# Designing a minibinder for a Planctomycetia HEAT repeat protein

The target was a HEAT repeat domain-containing protein from Planctomycetia, possibly a single domain of it.

Target sequence: MDAMDENSLAKWVKYLSRGKGYASASCDFAELIWSDAVTQQQQIELLKTADANVRRAVAWAVSDLSRDNDAMRYLVNECFNDSDAGVRRNVWFAIRDTQCLSYDQKQQLVEKLGEEQDKVVLKLVHDVSSARQL

Starting binder: SLKEIWEKYLEKLKELKEKFKNDPKASKILEAAVKSFEEVEKIIDFFDKEDVLFYVMQIRGIAHRSGNVPELKKLLKEILKEIEKE

Nothing was measured at the bench: all structures and binding effects are computational predictions.

## The edges of the interface

Y55F in the binder was expected to lower affinity for the target. Y55, on helix 3, had rested against the target's V120, and without its hydroxyl the binder could not be placed reliably. That nonpolar contact does not explain why the hydroxyl should matter.

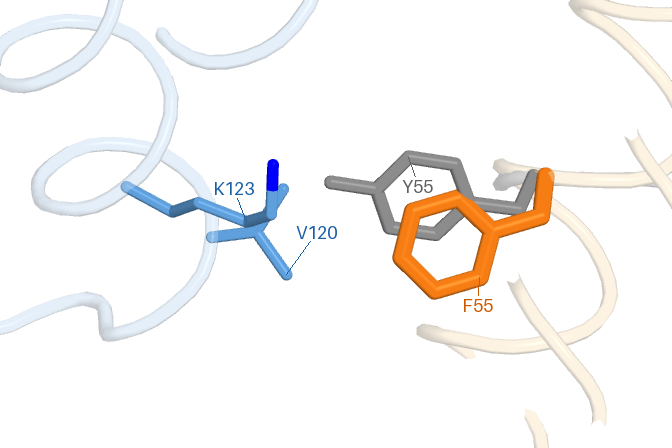
Y55F near the target's V120 and K123, with the old side chain gray, the new one orange and target residues blue. The close-ups each come from a single predicted structure, whose polar contacts are dashed; the discussion ignores those that don't recur across predictions.

If tested, F46L+E50Q was predicted to come out behind the best design so far, still the starting binder. F46, on helix 2, and E50, on helix 3, had made backbone hydrogen bonds with the target's K119 and R89, respectively. The mutant's placement was uncertain, but removing a negative charge near an arginine may have contributed.

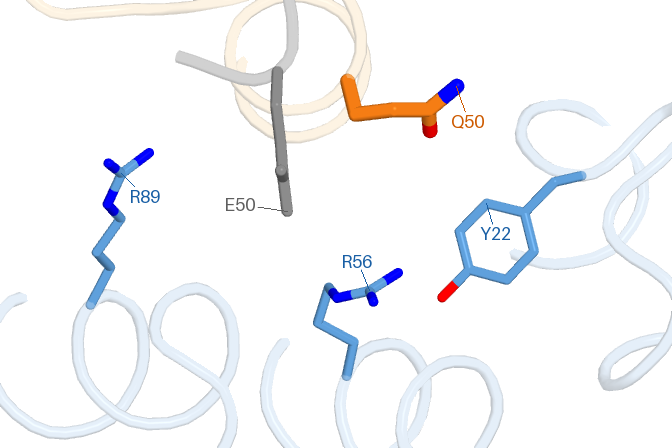
E50Q beside the target's Y22, R56 and R89.

Once E84D was introduced, the design became a weaker binder in the prediction. E84, on helix 4, had hydrogen-bonded to the backbone of the target's A23. Aspartate keeps the charge but is a carbon shorter and perhaps could not reach, though no dependable complex emerged to show this.

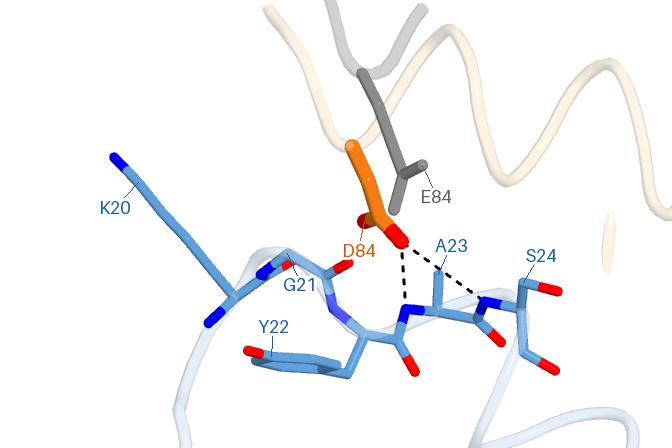
E84D alongside the target's K20 through S24.

F54P+Y55R was expected to lower affinity sharply. F54 had lain against the target's R89, F93, V120 and L124, with Y55 also on V120. The mutant found no convincing arrangement on the target. Both aromatic rings were gone, and proline probably disturbed helix 3 as well.

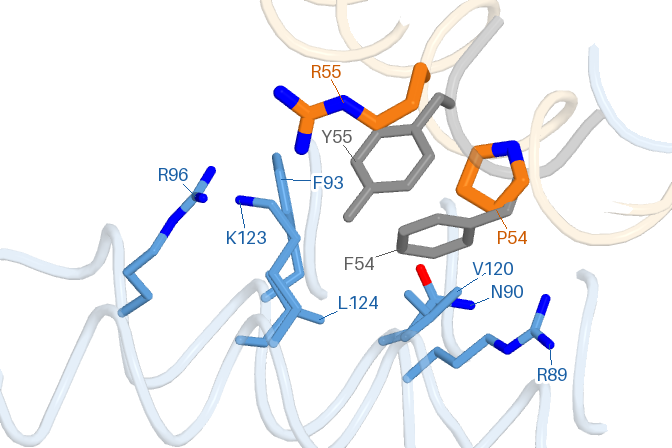
F54P+Y55R laid onto the earlier design's pose, near target residues including R89, F93, V120 and L124.

## Around the target's W60 and F93

G61K was predicted to finish ahead of the starting binder. G61, on helix 3, had only grazed the target. The lysine lay against the target's W34 and W60 and hydrogen-bonded to S63 and to the backbone of W60 and S63. It seemed to suit the site by offering a hydrocarbon stem to the rings and an amine to the oxygens beyond. Although the binder's R65 and E84 lost hydrogen bonds to the target backbone, this became the best design so far.

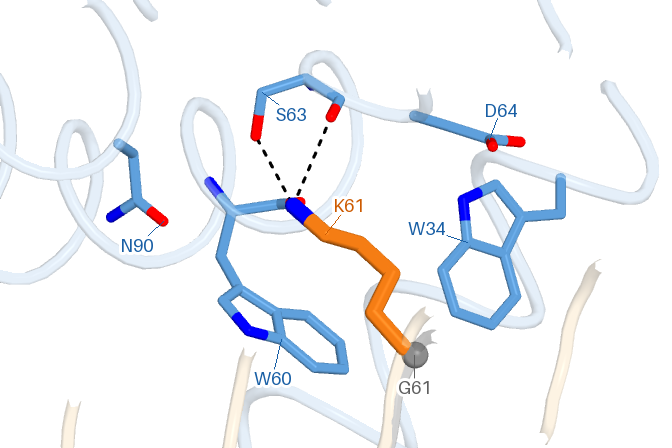
G61K among the target's W34, W60, S63, D64 and N90.

With M57Q+K61G, the design became a much weaker binder in the prediction and had no trustworthy pose. M57, on helix 3, had leaned on the target's A23 and W60, while K61G undid the previous gain. What remained was the starting binder with M57Q alone. Since the starting binder did dock, a polar amide probably suited this nonpolar spot poorly.

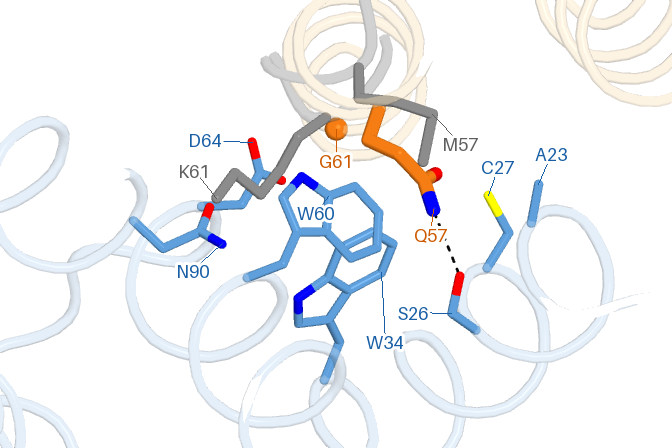
M57Q+K61G near target residues including A23, W34 and W60.

D51E was expected to reduce affinity. On helix 3, D51 had formed salt bridges with the target's R89 and K119. The longer glutamate kept K119 but lost R89 and came close to the target's D118. In this pose, the extra reach apparently traded an attraction for a repulsion.

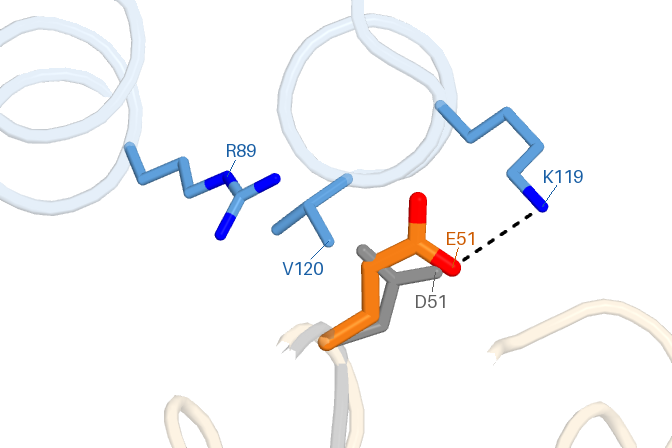
D51E beside the target's R89, K119 and V120.

If tested, F54L was predicted to fall far behind the best design so far. Leucine still met the target's R89 and F93 but let go of N90, V120 and L124, and the binder's Q58 moved its hydrogen bond from the target's N90 to W60. In this orientation, the patch seemed to need the breadth of an aromatic ring.

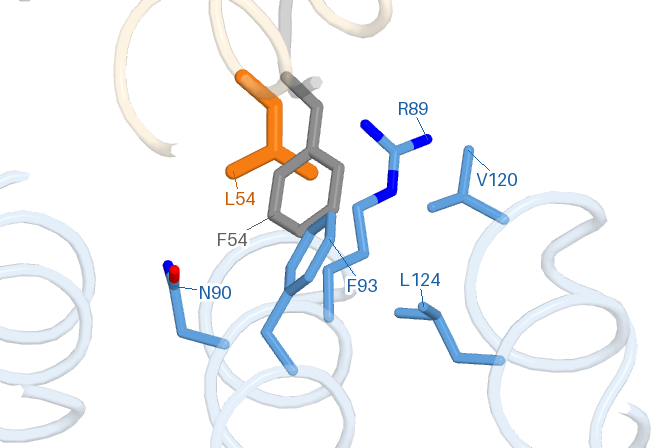
F54L against the target's R89, N90, F93, V120 and L124.

Once F47M+E50I+F54N was introduced, modelled binding became much weaker. The loop residue F47 had covered the target's V120, E50 had just brushed R89, and F54 had spanned the patch around F93. No reliable complex was obtained. A small polar residue at 54 was a plausible cause, given the leucine result, but the other mutations may have shared the blame.

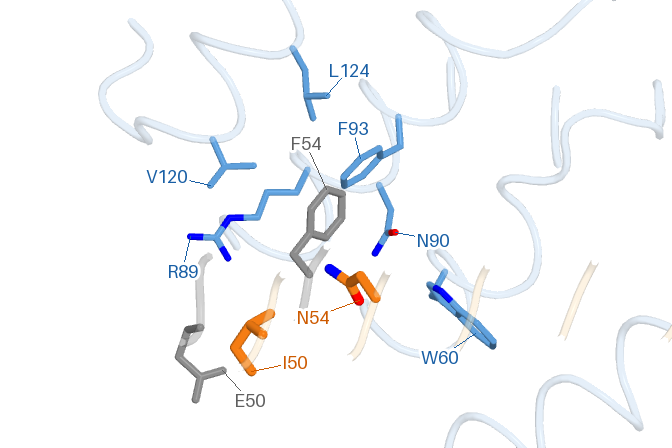
F54N and E50I near target residues including R89, F93 and V120.

## Along the target's C27, E31 and W34

D51E+R60Y was expected to raise affinity. The binder's R60, on helix 3, had made little contact in the G61K design, whereas tyrosine settled on the target's C27 and W34 and hydrogen-bonded to E31. The binder shifted, and K73 and K77 on helix 4 formed salt bridges with the target's E31 and D28, respectively. Meanwhile its I43, F46, F47 and E51 lost their hold on the target's K119–K123 stretch.

Because D51E alone had been unfavorable, the gain most likely came from the tyrosine, with E51 tolerated once it left the interface. Both mutations were carried forward.

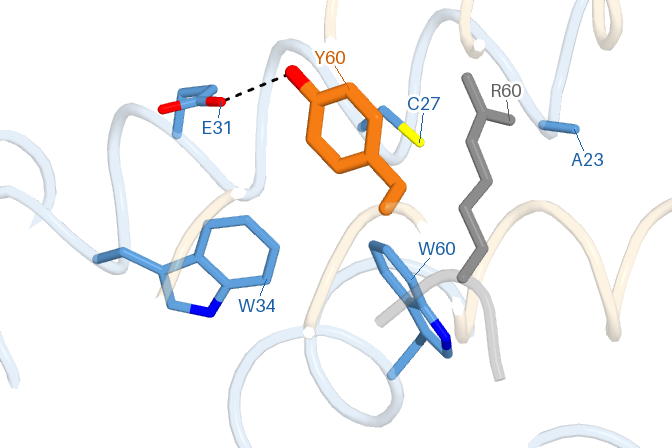
R60Y among the target's A23, C27, E31, W34 and W60.

Y60W+K73R was predicted to land well behind this new best design. The binder's new tryptophan still covered the target's C27 and W34 and also reached the target's W60, but made no hydrogen bond to E31. R73 failed to keep the salt bridge to that same glutamate. The added ring surface apparently could not make up for releasing E31.

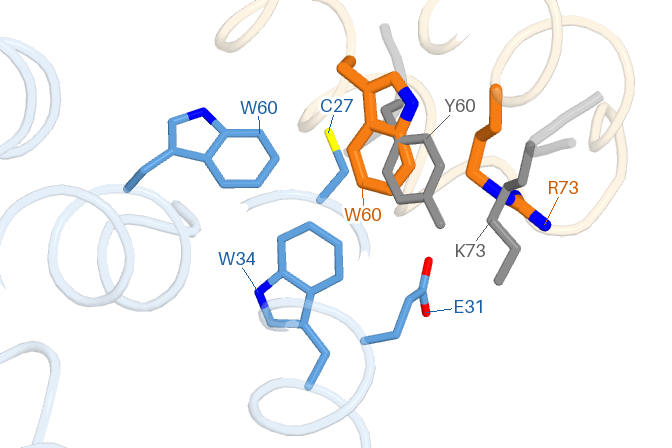
Y60W+K73R near the target's C27, E31, W34 and W60.

With K61W+H64K in place, the design became a far weaker binder in the model. W61 lay against the target's W60 and S63–L65 but lost the lysine's hydrogen bonds and its contact with W34. K64, on helix 3, still touched the target's W34 but lacked the histidine's hydrogen bond to E31. The lost polar contacts probably mattered, though the two mutations could not be separated.

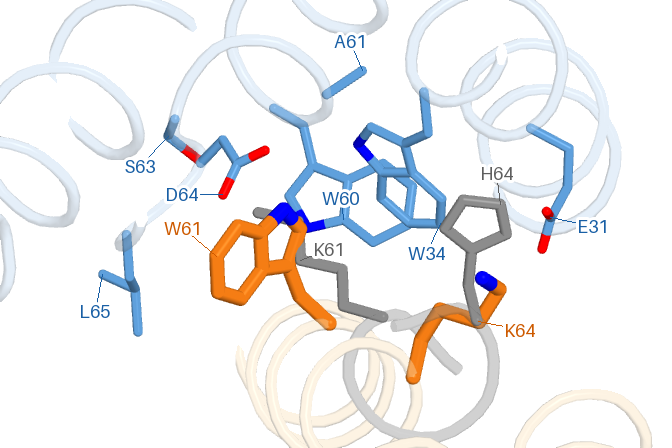
K61W+H64K near target residues including E31, W34, W60 and S63.

Q58M+E84T was expected to cut affinity substantially. M58, on helix 3, leaned on the target's F93 in place of glutamine's hydrogen bond to the target's W60. E84 had nestled against the target's G21 and A23, hydrogen-bonding to S24 and the backbone of Y22 and A23, while threonine scarcely reached G21. As with aspartate earlier, a short side chain seemed ill suited to the start of this target helix, where exposed backbone amides can welcome a carboxylate.

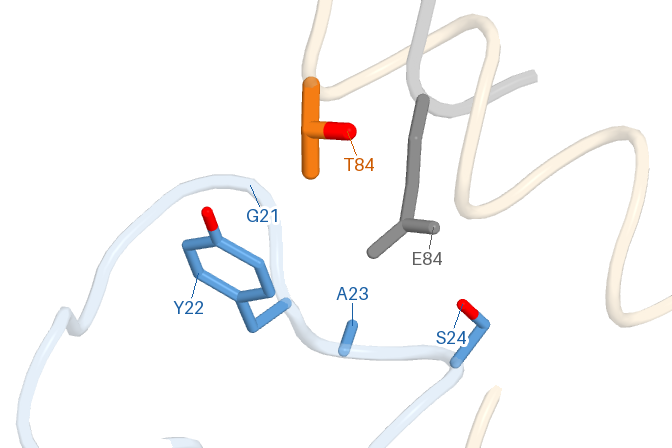
E84T beside the target's G21, Y22, A23 and S24.

If tested, K61F+H64W was predicted to trail the best design so far by a wide margin. F61 contacted the target's W34, D64 and L65, and the binder's W64 lay on the target's E31 and W34, but neither kept its predecessor's hydrogen bonds. The binder shifted, and its M57 and L80 came away from the target's A23 and S24. Again, aromatic bulk seemed a poor substitute for well-placed polar groups.

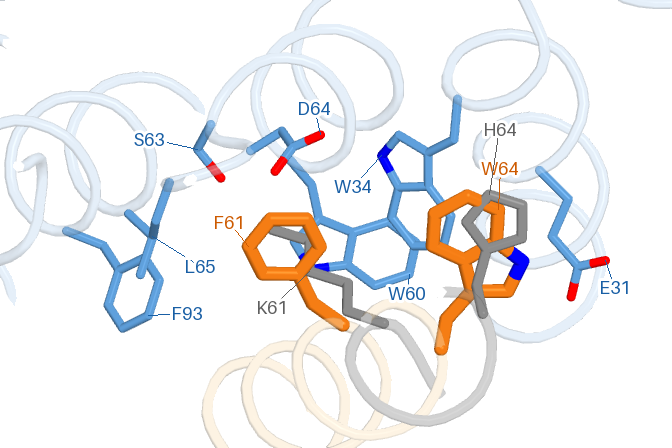
K61F+H64W near target residues including E31, W34, W60 and D64.

## The target's D64 loop and the wider binding face

Once F54M+R65V was introduced, the design was predicted to be neither a tighter nor a weaker binder, and it was not kept. F54 had become marginal after the shift that accompanied D51E+R60Y, which probably explains why it could now be replaced by a methionine with no lasting contact. V65, on helix 3, gave up arginine's salt bridge and only skimmed the target's D64 and S66, suggesting that the bridge contributed little.

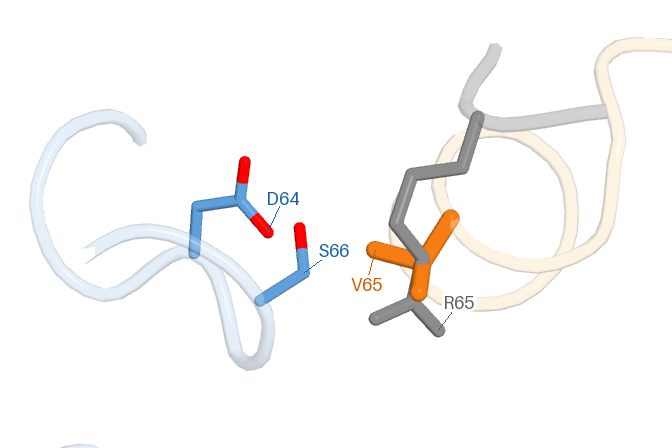
R65V beside the target's D64 and S66.

L10H was expected to lower affinity. Neither residue at this helix 1 position held on to the target, so direct contacts do not explain the result. The binder's H64 lost its hydrogen bond to the target's E31, but that had also happened with F54M+R65V at no evident cost. Histidine may have disturbed the binder's own packing.

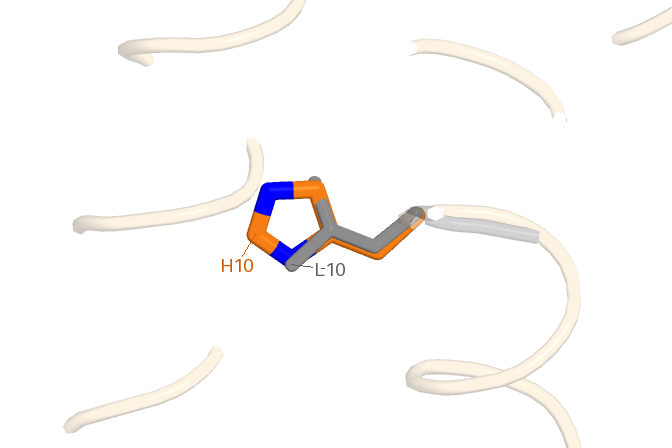
L10H, with the old binder laid onto the new pose and no target residue close enough to draw.

M57Q+H64V was predicted to come out far behind the best design so far. Q57 stayed on the target's W60, with a backbone hydrogen bond, but lost A23. V64 kept the target's W34 without bonding to E31. The binder's L80 and E84 also lost packing on the target's S24 and A23. This fitted the earlier suggestion that methionine helped seat the binder there, although H64V may have contributed.

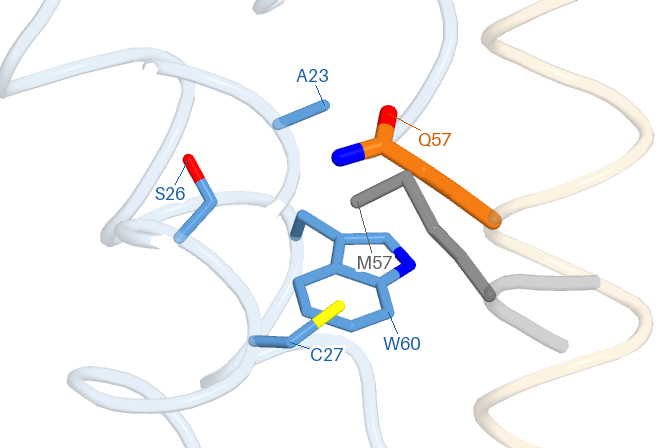
M57Q near the target's A23, S26, C27 and W60.

With Y60D+K61L, the design became a much weaker binder in the prediction. The binder's D60 lost the tyrosine's contacts with the target's W34 and E31, and put a negative charge near an acidic surface. L61 touched the target's S63 and D64 but left both tryptophans and made no hydrogen bonds. Both earlier gains were removed together, so the cost of each was unclear.

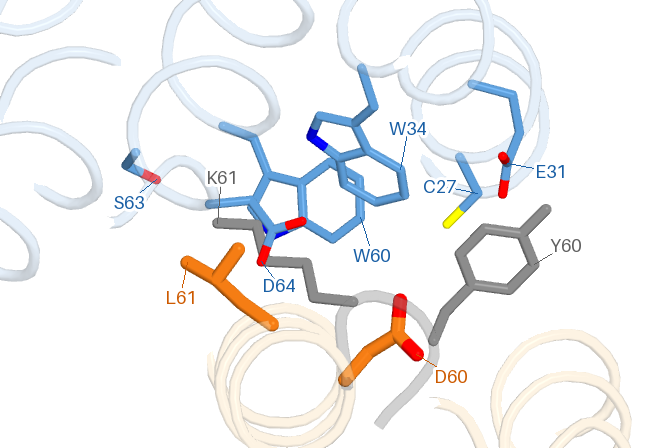
K61L+Y60D among the target's C27, E31, W34, W60, S63 and D64.

A26L+R65Y+K81R was expected to increase affinity. Y65 replaced the salt bridge to the target's D64 with packing and hydrogen bonds to both W34 and D64. Position 26, on helix 2, stayed clear of the target, and R81, on helix 4, had less contact with the target's S24 than lysine had. The contacts pointed to the tyrosine, though it was never tried alone. All three mutations were kept.

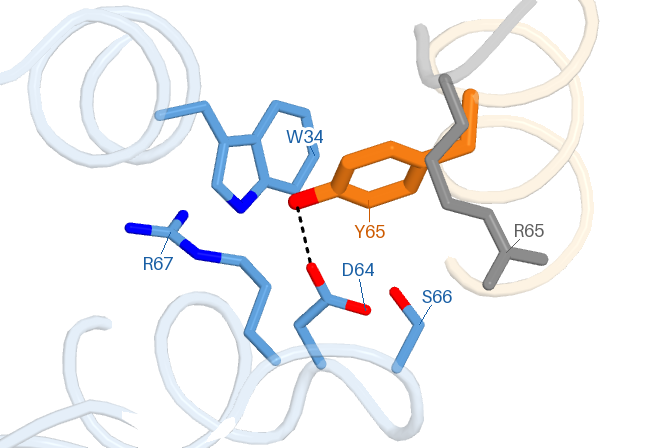
R65Y among the target's W34, D64, S66 and R67.

## What the target wants from a binder

The best design overall carried A26L+D51E+R60Y+K61's founding mutation G61K, together with R65Y+K81R. It had a confidently modelled interface and was predicted to bind far better than the starting binder.

Final binder: SLKEIWEKYLEKLKELKEKFKNDPKLSKILEAAVKSFEEVEKIIDFFDKEEVLFYVMQIYKIAHYSGNVPELKKLLKEILREIEKE

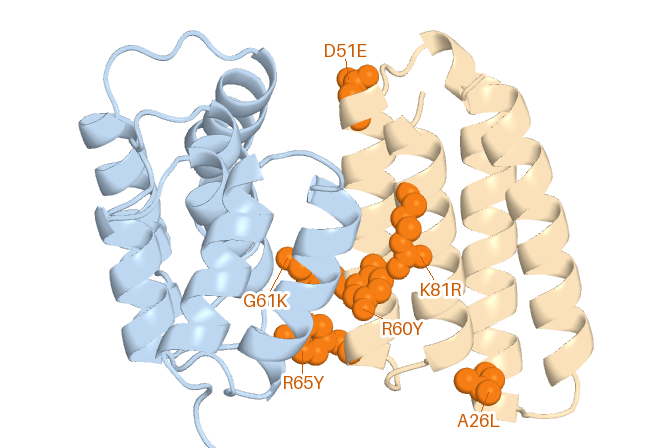
The final complex, with the target pale blue, the binder pale orange and side chains that differ from the start as orange spheres.

The predictions favor a binder centered on the target's W34 and W60, using side chains that both pack and hydrogen-bond. On helix 3, that means tyrosine at 60 to span the target's C27, E31 and W34, lysine at 61 to cross the tryptophans toward S63, and probably tyrosine at 65 for W34 and D64. The binder's M57 supplies nonpolar cover for the target's A23 and W60, with Q58 hydrogen-bonding to that tryptophan and H64 resting on W34.

On helix 4, they favor lysines at 73 and 77 opposite the target's E31 and D28, leucine at 80 against A23 and S24, and a glutamate at 84 long enough to reach the backbone of Y22 and A23. The binder's D51 and F54 appeared important only while it leaned on the target's R89–V120 patch.

The predictions argue against shortening position 84, putting glutamine at 57, replacing K61 with a hydrophobic residue, or giving up the hydroxyl-bearing ring at 60, though much of that evidence came from combined mutations. They also argue against histidine at 10, even though it lies away from the target.